Designing a helical minibinder against translation initiation factor IF-3

How does a small protein grip a surface where charged and oily groups lie side by side? The site on translation initiation factor IF-3 combines a lysine-rich helix with neighbouring strands and loops. Charged groups are costly to strip of water, while hydrocarbon surfaces need a close fit. Every binding effect discussed here, like every structure, comes from computation and has not been measured.

The target sequence is: MQIKKNRINKSITAKEVRLVDQNGNMVGVVAIEQALESAQNVDLDLVEIVPDLTPPVCKILDYSKQKYDAKKKASEAKKKQKILTIKEIKLGPNIGDHDYETKLRQARDFLRHGHRIKITMKFRGRELINTEIGLEKLERLIKDTEDIAKVELAPKQEGNQYFLALIAK

The starting binder, with 69 residues and two helices, is: GEESEEEIEELEIEIFEAEEQLSVLIQYFREFLRNGDEKSNEKEMKRAIELIEEYEKMIEELREKAKNQ

Modelled complex:
């Protein structure tokens, strides 16, 4: 799967689109003509963000600003050059007690050896409905390692994942 | 050098754009589920989940490519 250049405005070929307005609100399925008019009414662009759905998802936004922000973010990422020794541990939100203890032992071993660890919890499918159960598992891990570690990054949700970073005391 | 840094920058732009697309796709999926539309085609829900996974795989591949530059 490759990133395709976004179709904008009249380049959008679909007859109906699922519209996200300029405030980020999901409006629903509308005719392409209505979506284009809505974008023109606020002097913005209609951008086909997710072409792979039927109808495709389009968002009203300033396309020039989006491209500028992307380039700015990339330039900031370029400035980060140091690679820290970080061990990744993946933890499922519905992990059972035995597997949890295995992951905990692994985390404690990495921390004892001076590594920084990144805990990643990925939610799949219907798990996205209730992410609270996953947060509870991450908080348990923090408590179970507090004797040898401190929290470098508190649990943070990004997309369909939670992240937690721990560093040895 | 300088050409490698431009390739990394282009990859980071691609990653940023893919993450924005994934964010919108996840918003669509959550709205679909939150509305409790049990009459919705299970095929549509399965398709959205598959797309989320495809975007995640693509982003991971791009990040690995950027890391290896």

Replacements are always in the binder. Each trial alters the working design, the best so far, and is judged against it.

Would one expect Gln21→Arg + Glu31→Trp to weaken binding? No, better binding is predicted. Both positions lie in the first helix. Gln21 rests against target Ile49; the longer arginine also reaches target Ile3 and hydrogen-bonds to the backbone of target Lys4 and Ile49. Tryptophan keeps the glutamate's contact with target Met26 and extends over Gly28. Either could be responsible, and both enter the working design.

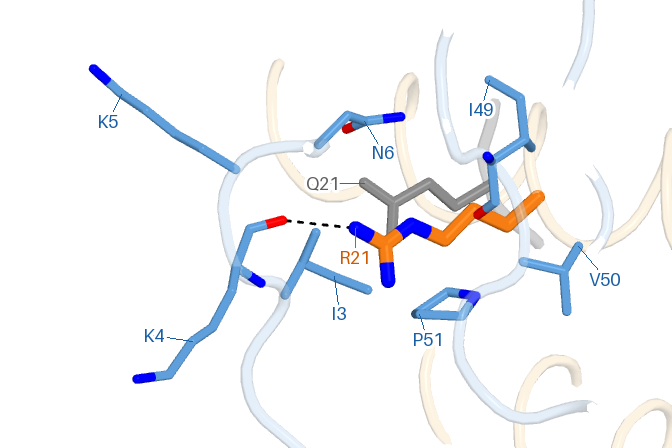
Gln21→Arg near target Ile3, Lys4 and Ile49, with the old side chain gray, the new one orange and target residues blue. Dashes in these pictures mark polar contacts in a single prediction; the discussion ignores those that don't recur across predictions.

Would Gln27→Arg bind better or worse? Neither, the model suggests. Both side chains hydrogen-bond to the backbone of target Gly24. Arginine also leans on that glycine but brings its positive charge near target Lys59, so gain and penalty may cancel. Gln27 stays.

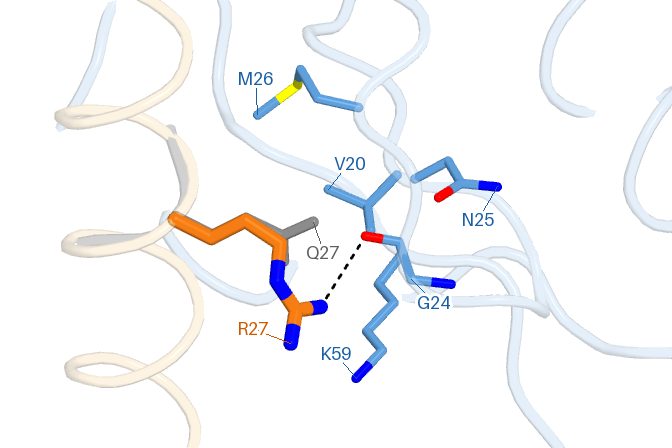
Gln27→Arg with target Gly24, Met26 and Lys59.

Is binding impaired by Glu5→Asp + Ile13→Glu? No, it is predicted to hold steady. Where Glu5 only grazes the target helix, aspartate meets Lys78 and forms a salt bridge with Lys82. Meanwhile, position 13 loosens its hold on target Ala70 and Ala74. An ion pair may be offsetting lost packing, and neither replacement is kept.

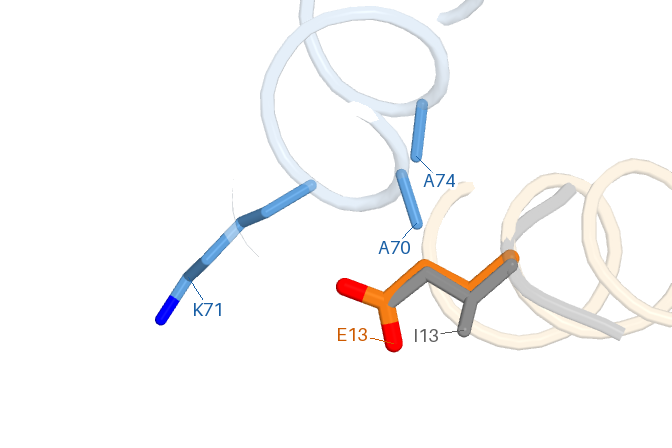
Ile13→Glu with target Ala70, Lys71 and Ala74.

How does Glu14→Trp change affinity? The computed affinity hardly moves. Like the glutamate, the large ring only brushes target Ile3, and bulk presumably earns little without a surface to cover. Glu14 remains.

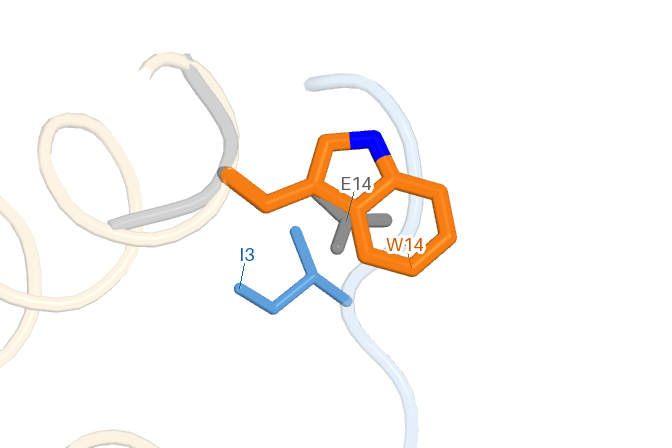
Glu14→Trp near target Ile3, with the old binder laid onto the new pose.

Is weaker binding expected from Glu61→Asp? No, comparable binding is predicted. Neither acid makes lasting contact with the target from this spot in the second helix. Binder Glu17 and Arg47 pick up polar contacts elsewhere without evident benefit, and the working design is unchanged.

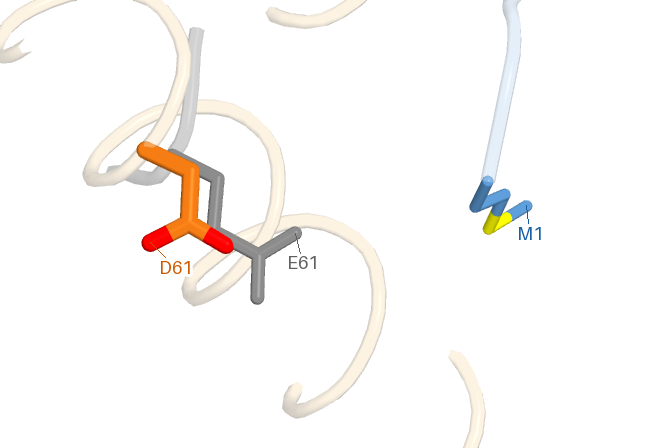
Glu61→Asp with target Met1.

Does Ile13→Ala + Arg47→Ala bind better or worse? Worse, by prediction. Isoleucine covers target Ala70 and Ala74, whereas alanine scarcely reaches Ala74. In the second helix, position 47 loses its faint contact with target Asp52 and Leu53, and the binder shifts. Trimming both side chains may remove support for the pose, though their shares cannot be separated. Both are discarded.

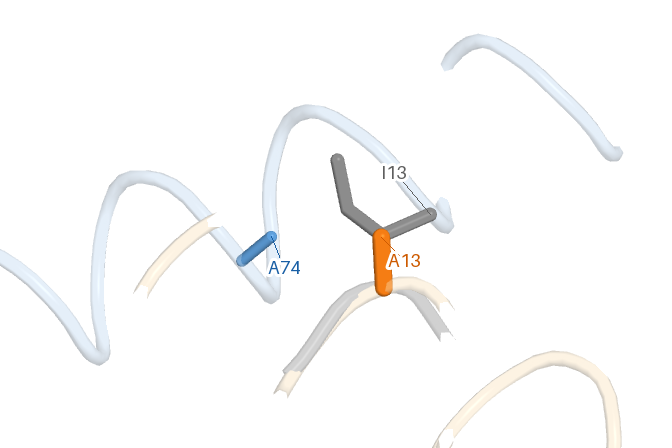
Ile13→Ala near target Ala74, with the old binder laid onto the new pose.

Does Lys67→Gln, near the binder's C-terminus, impair binding? No, modelled binding is preserved. Neither side chain engages the target steadily, which probably explains why the lost charge goes unnoticed. The lysine stays.

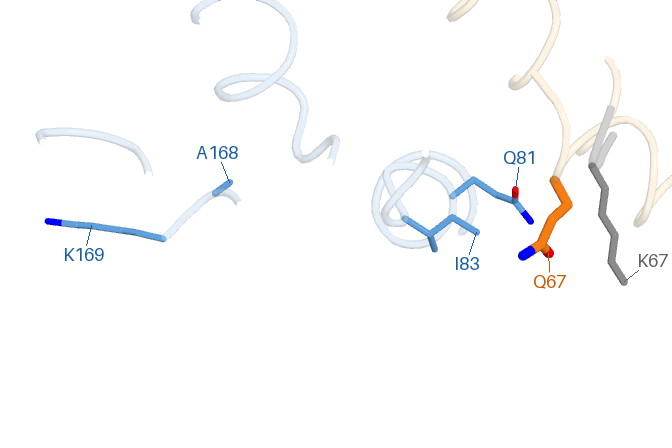
Lys67→Gln with target Gln81, Ile83, Ala168 and Lys169.

What does Phe16→Leu + Arg21→Glu do to affinity? It lowers the predicted affinity. Phenylalanine spans target Asp69, Ala70 and Lys73; leucine trades Asp69 for Ala74. Glu21 forms a salt bridge with target Lys4 but gives up Ile3 and the backbone hydrogen bonds, which a carboxylate cannot donate. Even with further salt bridges from binder Glu17 and Glu20, the pair is set aside.

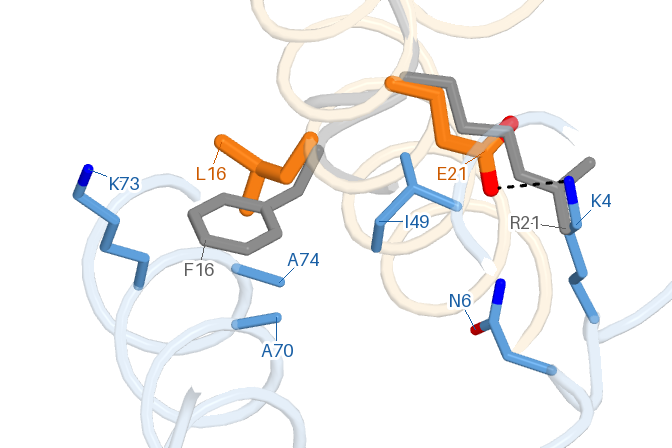
Arg21→Glu and Phe16→Leu with target Lys4, Ile49, Ala70 and Lys73, the old binder laid onto the new pose.

Would one expect Glu20→Pro + Arg21→Gln to bind less well? Yes, far weaker binding is predicted. Glu20 only skims target Ile49 and Gln66, while Arg21 is well engaged, but the variant has no reliable placement to compare. Since the starting binder has Gln21, suspicion falls on proline, which lacks the backbone NH needed in mid-helix. Neither is adopted.

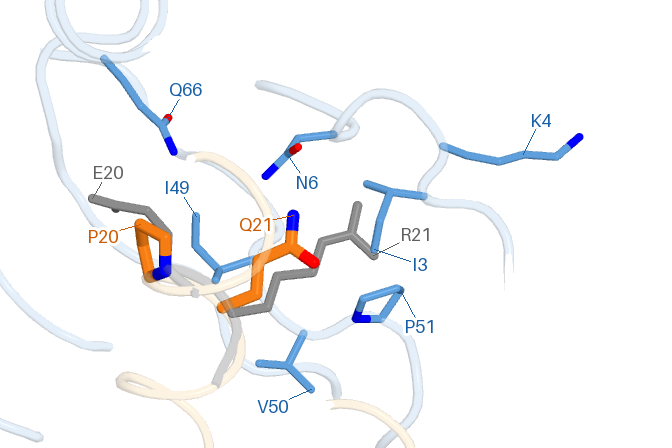
Arg21→Gln and Glu20→Pro near target Ile3, Ile49 and Gln66, with the variant laid onto the earlier design's pose.

Would Glu9→Tyr + Glu50→Lys bind better or worse? Better, according to the model. Glu9 forms a salt bridge with target Lys78; tyrosine instead lies against Ala74 and Ser75, small residues that leave room for a ring, and binder Glu6 takes over the bridge. Position 50, in the second helix, stays clear of the target, although reversing its charge could act indirectly. Both replacements join the working design.

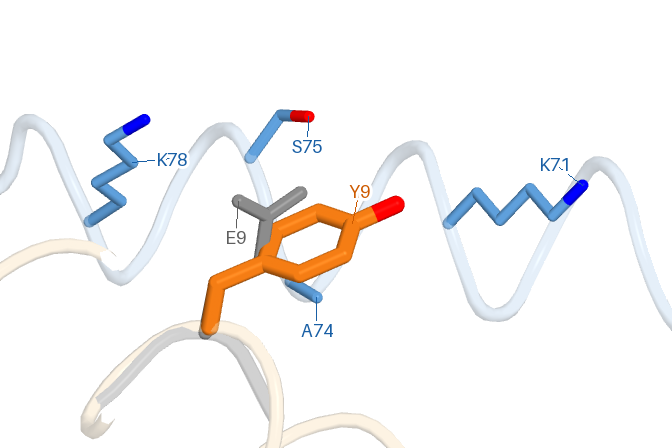
Glu9→Tyr with target Ala74, Ser75 and Lys78, the old binder laid onto the new pose.

Is binding impaired by Phe16→Met + Ile26→Thr? Yes, weaker binding is predicted. Like leucine, methionine touches target Ala70, Lys73 and Ala74 but misses Asp69, suggesting that a flat ring fits better. Position 26 has no stable contact either way, but threonine is a poor helix former and may share the blame. The pair is dropped.

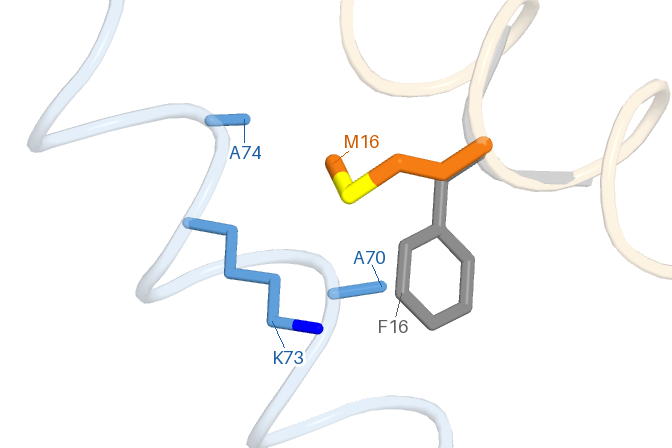
Phe16→Met with target Ala70, Lys73 and Ala74, the old binder laid onto the new pose.

How does Tyr9→Val + Tyr55→Phe affect affinity? Predicted affinity falls sharply. Valine touches target Lys78 instead of Ala74 and Ser75, and binder Glu6 loses its salt bridge there. In the second helix, Tyr55 hydrogen-bonds to target Asp52; phenylalanine, lacking the hydroxyl, settles against target Met1 and Ile3. Either loss could matter, and both tyrosines stay.

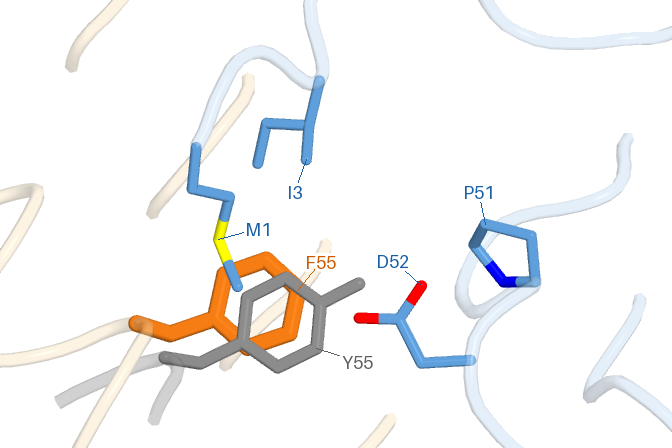
Tyr55→Phe with target Met1, Ile3 and Asp52.

Should Phe16→Leu + Glu19→Asp be expected to weaken binding? Yes, that is the prediction. Leucine keeps target Ala70 and Lys73 but again misses Asp69, and the shorter acid at 19 loses a glancing contact with Lys73. The recurring pattern argues for phenylalanine, though position 16 is not changed alone. The working design stands.

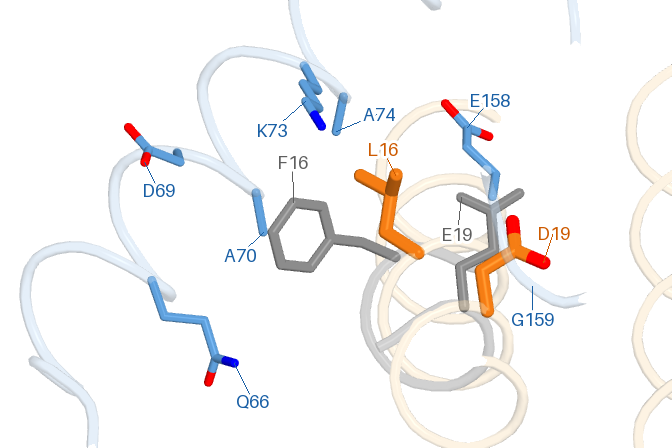
Phe16→Leu and Glu19→Asp with target Asp69, Ala70 and Lys73.

Does Glu53→Asp + Met58→Val bind better or worse? About the same, as computed. In the second helix, position 53 stays off the target, while valine keeps methionine's contact with target Met1 and loses Ile3. That packing seems to be worth little. Neither replacement is carried forward.

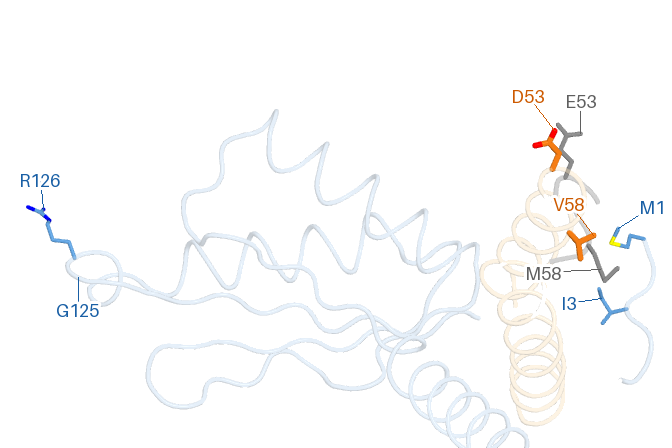
Met58→Val and Glu53→Asp with target Met1, Ile3, Gly125 and Arg126.

Does Ile49→Asp in the binder's second helix impair binding? Yes, it is predicted to. Neither residue has a steady target contact, so direct contacts do not explain this, although binder Glu6 loses its bridge to target Lys78. Aspartate might destabilize the binder's own helix. The isoleucine is retained.

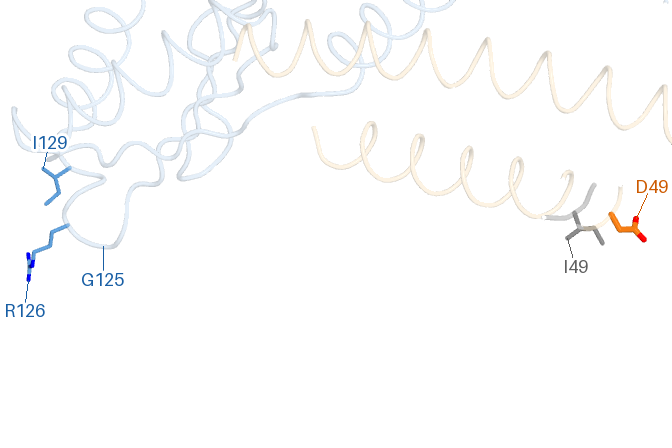
Binder Ile49→Asp with target Gly125, Arg126 and Ile129.

How does Trp31→Leu change affinity? It greatly lowers the modelled affinity. Leucine, like the original glutamate, reaches target Met26 but not Gly28. Glycine leaves its strand's backbone exposed, and a broad indole is plausibly what it takes to cover it. This lone replacement isolates the value of Trp31, which stays.

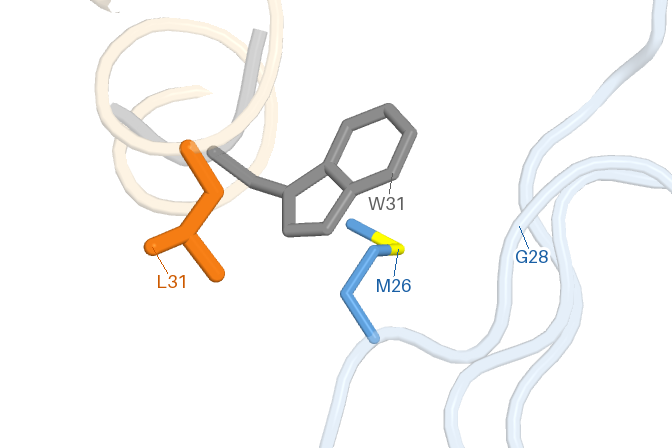
Trp31→Leu with target Met26 and Gly28.

Is weaker binding expected with Glu17→Tyr? No, stronger binding is predicted. The glutamate's salt bridge to target Lys67 gives way to a ring lying against Gln66 and Ala70. Water competes for exposed ion pairs, so covering this stretch of helix may be worth more. Tyr17 enters the working design.

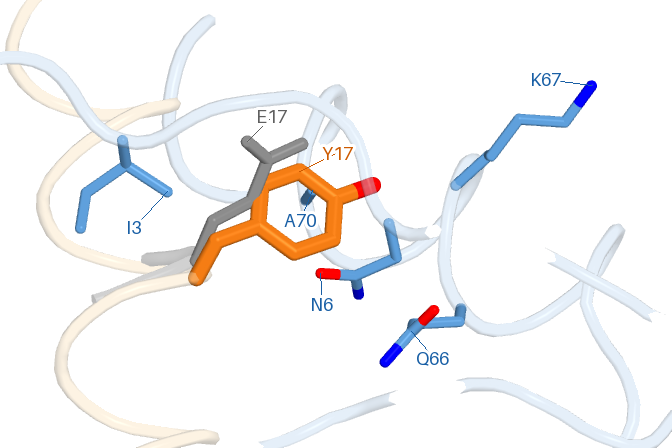
Glu17→Tyr with target Gln66, Lys67 and Ala70.

Would Ile26→Gln + Met58→Glu bind better or worse? Better, the computation says. Position 26 remains free of the target, and position 58 lets go of target Met1 and Ile3. Binder Tyr55 gains contact with target Val50, but Arg21 loses its backbone hydrogen bonds. These contacts do not readily explain the gain; perhaps polar residues suit the two positions better. Both are carried forward.

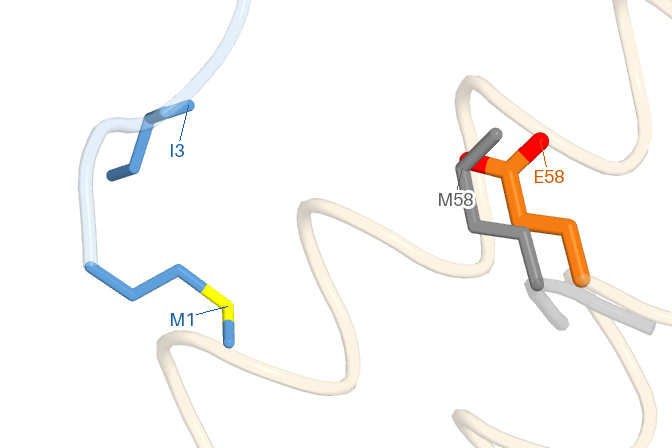
Met58→Glu with target Met1 and Ile3.

Is binding impaired by Ile13→Gln? No, it is expected to be preserved. Isoleucine sits against target Ala70, Lys71 and Ala74, whereas glutamine contacts target Ile3 instead. As with the earlier glutamate, a fairly long polar side chain seems tolerable here. Ile13 stays.

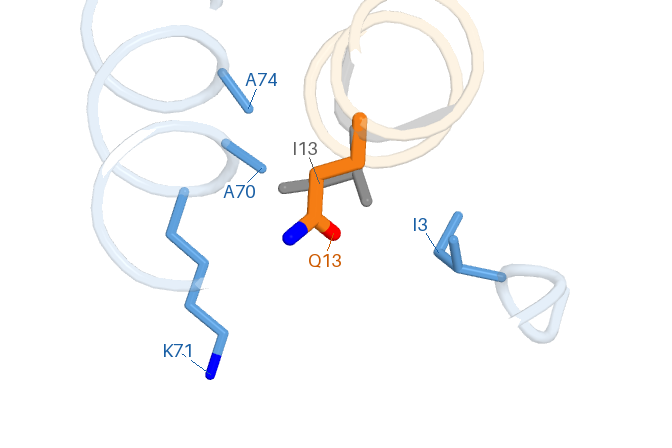
Ile13→Gln with target Ile3, Ala70, Lys71 and Ala74.

The best design overall therefore carries Glu9→Tyr + Glu17→Tyr + Gln21→Arg + Ile26→Gln + Glu31→Trp + Glu50→Lys + Met58→Glu. It is predicted to bind far better than the start, with a confidently modelled interface.

Its sequence is: GEESEEEIYELEIEIFYAEERLSVLQQYFRWFLRNGDEKSNEKEMKRAIKLIEEYEKEIEELREKAKNQ

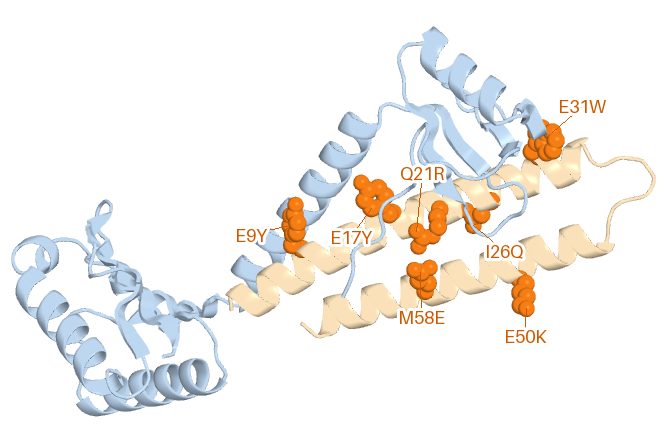
The final complex, with the target pale blue, the binder pale orange and side chains that differ from the start as orange spheres.

What, then, does this target want? The predictions favor aromatic rings over its small residues: binder Trp31 across target Met26 and Gly28, and Tyr9, Phe16 and Tyr17 along the target helix around Ala70 and Ala74. Single replacements support Trp31 and Tyr17; the evidence for the other rings comes from pairs.

Between these patches, binder Val24, Leu25 and Leu51 supply hydrophobic packing around target Ile49, Val50 and Leu53, while Tyr28 and Tyr55 combine packing with hydrogen bonds to target Arg18 and Asp52. Of these, only Tyr55 is tested. Binder Arg21 lies against target Ile49, though its backbone hydrogen bonds appear dispensable. Acids at binder positions 6, 19 and 44 pair with target Lys78, Lys73 and Arg18, and positions 26 and 58 can be polar.

The predictions discourage shrinking the aromatic side chains, putting proline in mid-helix, placing aspartate at binder position 49, or cutting both 13 and 47 down to alanine. Extra salt bridges, or bulk that merely brushes the target, do not reliably help. The predictions favor rings that lie closely against the surface, carried on intact helices.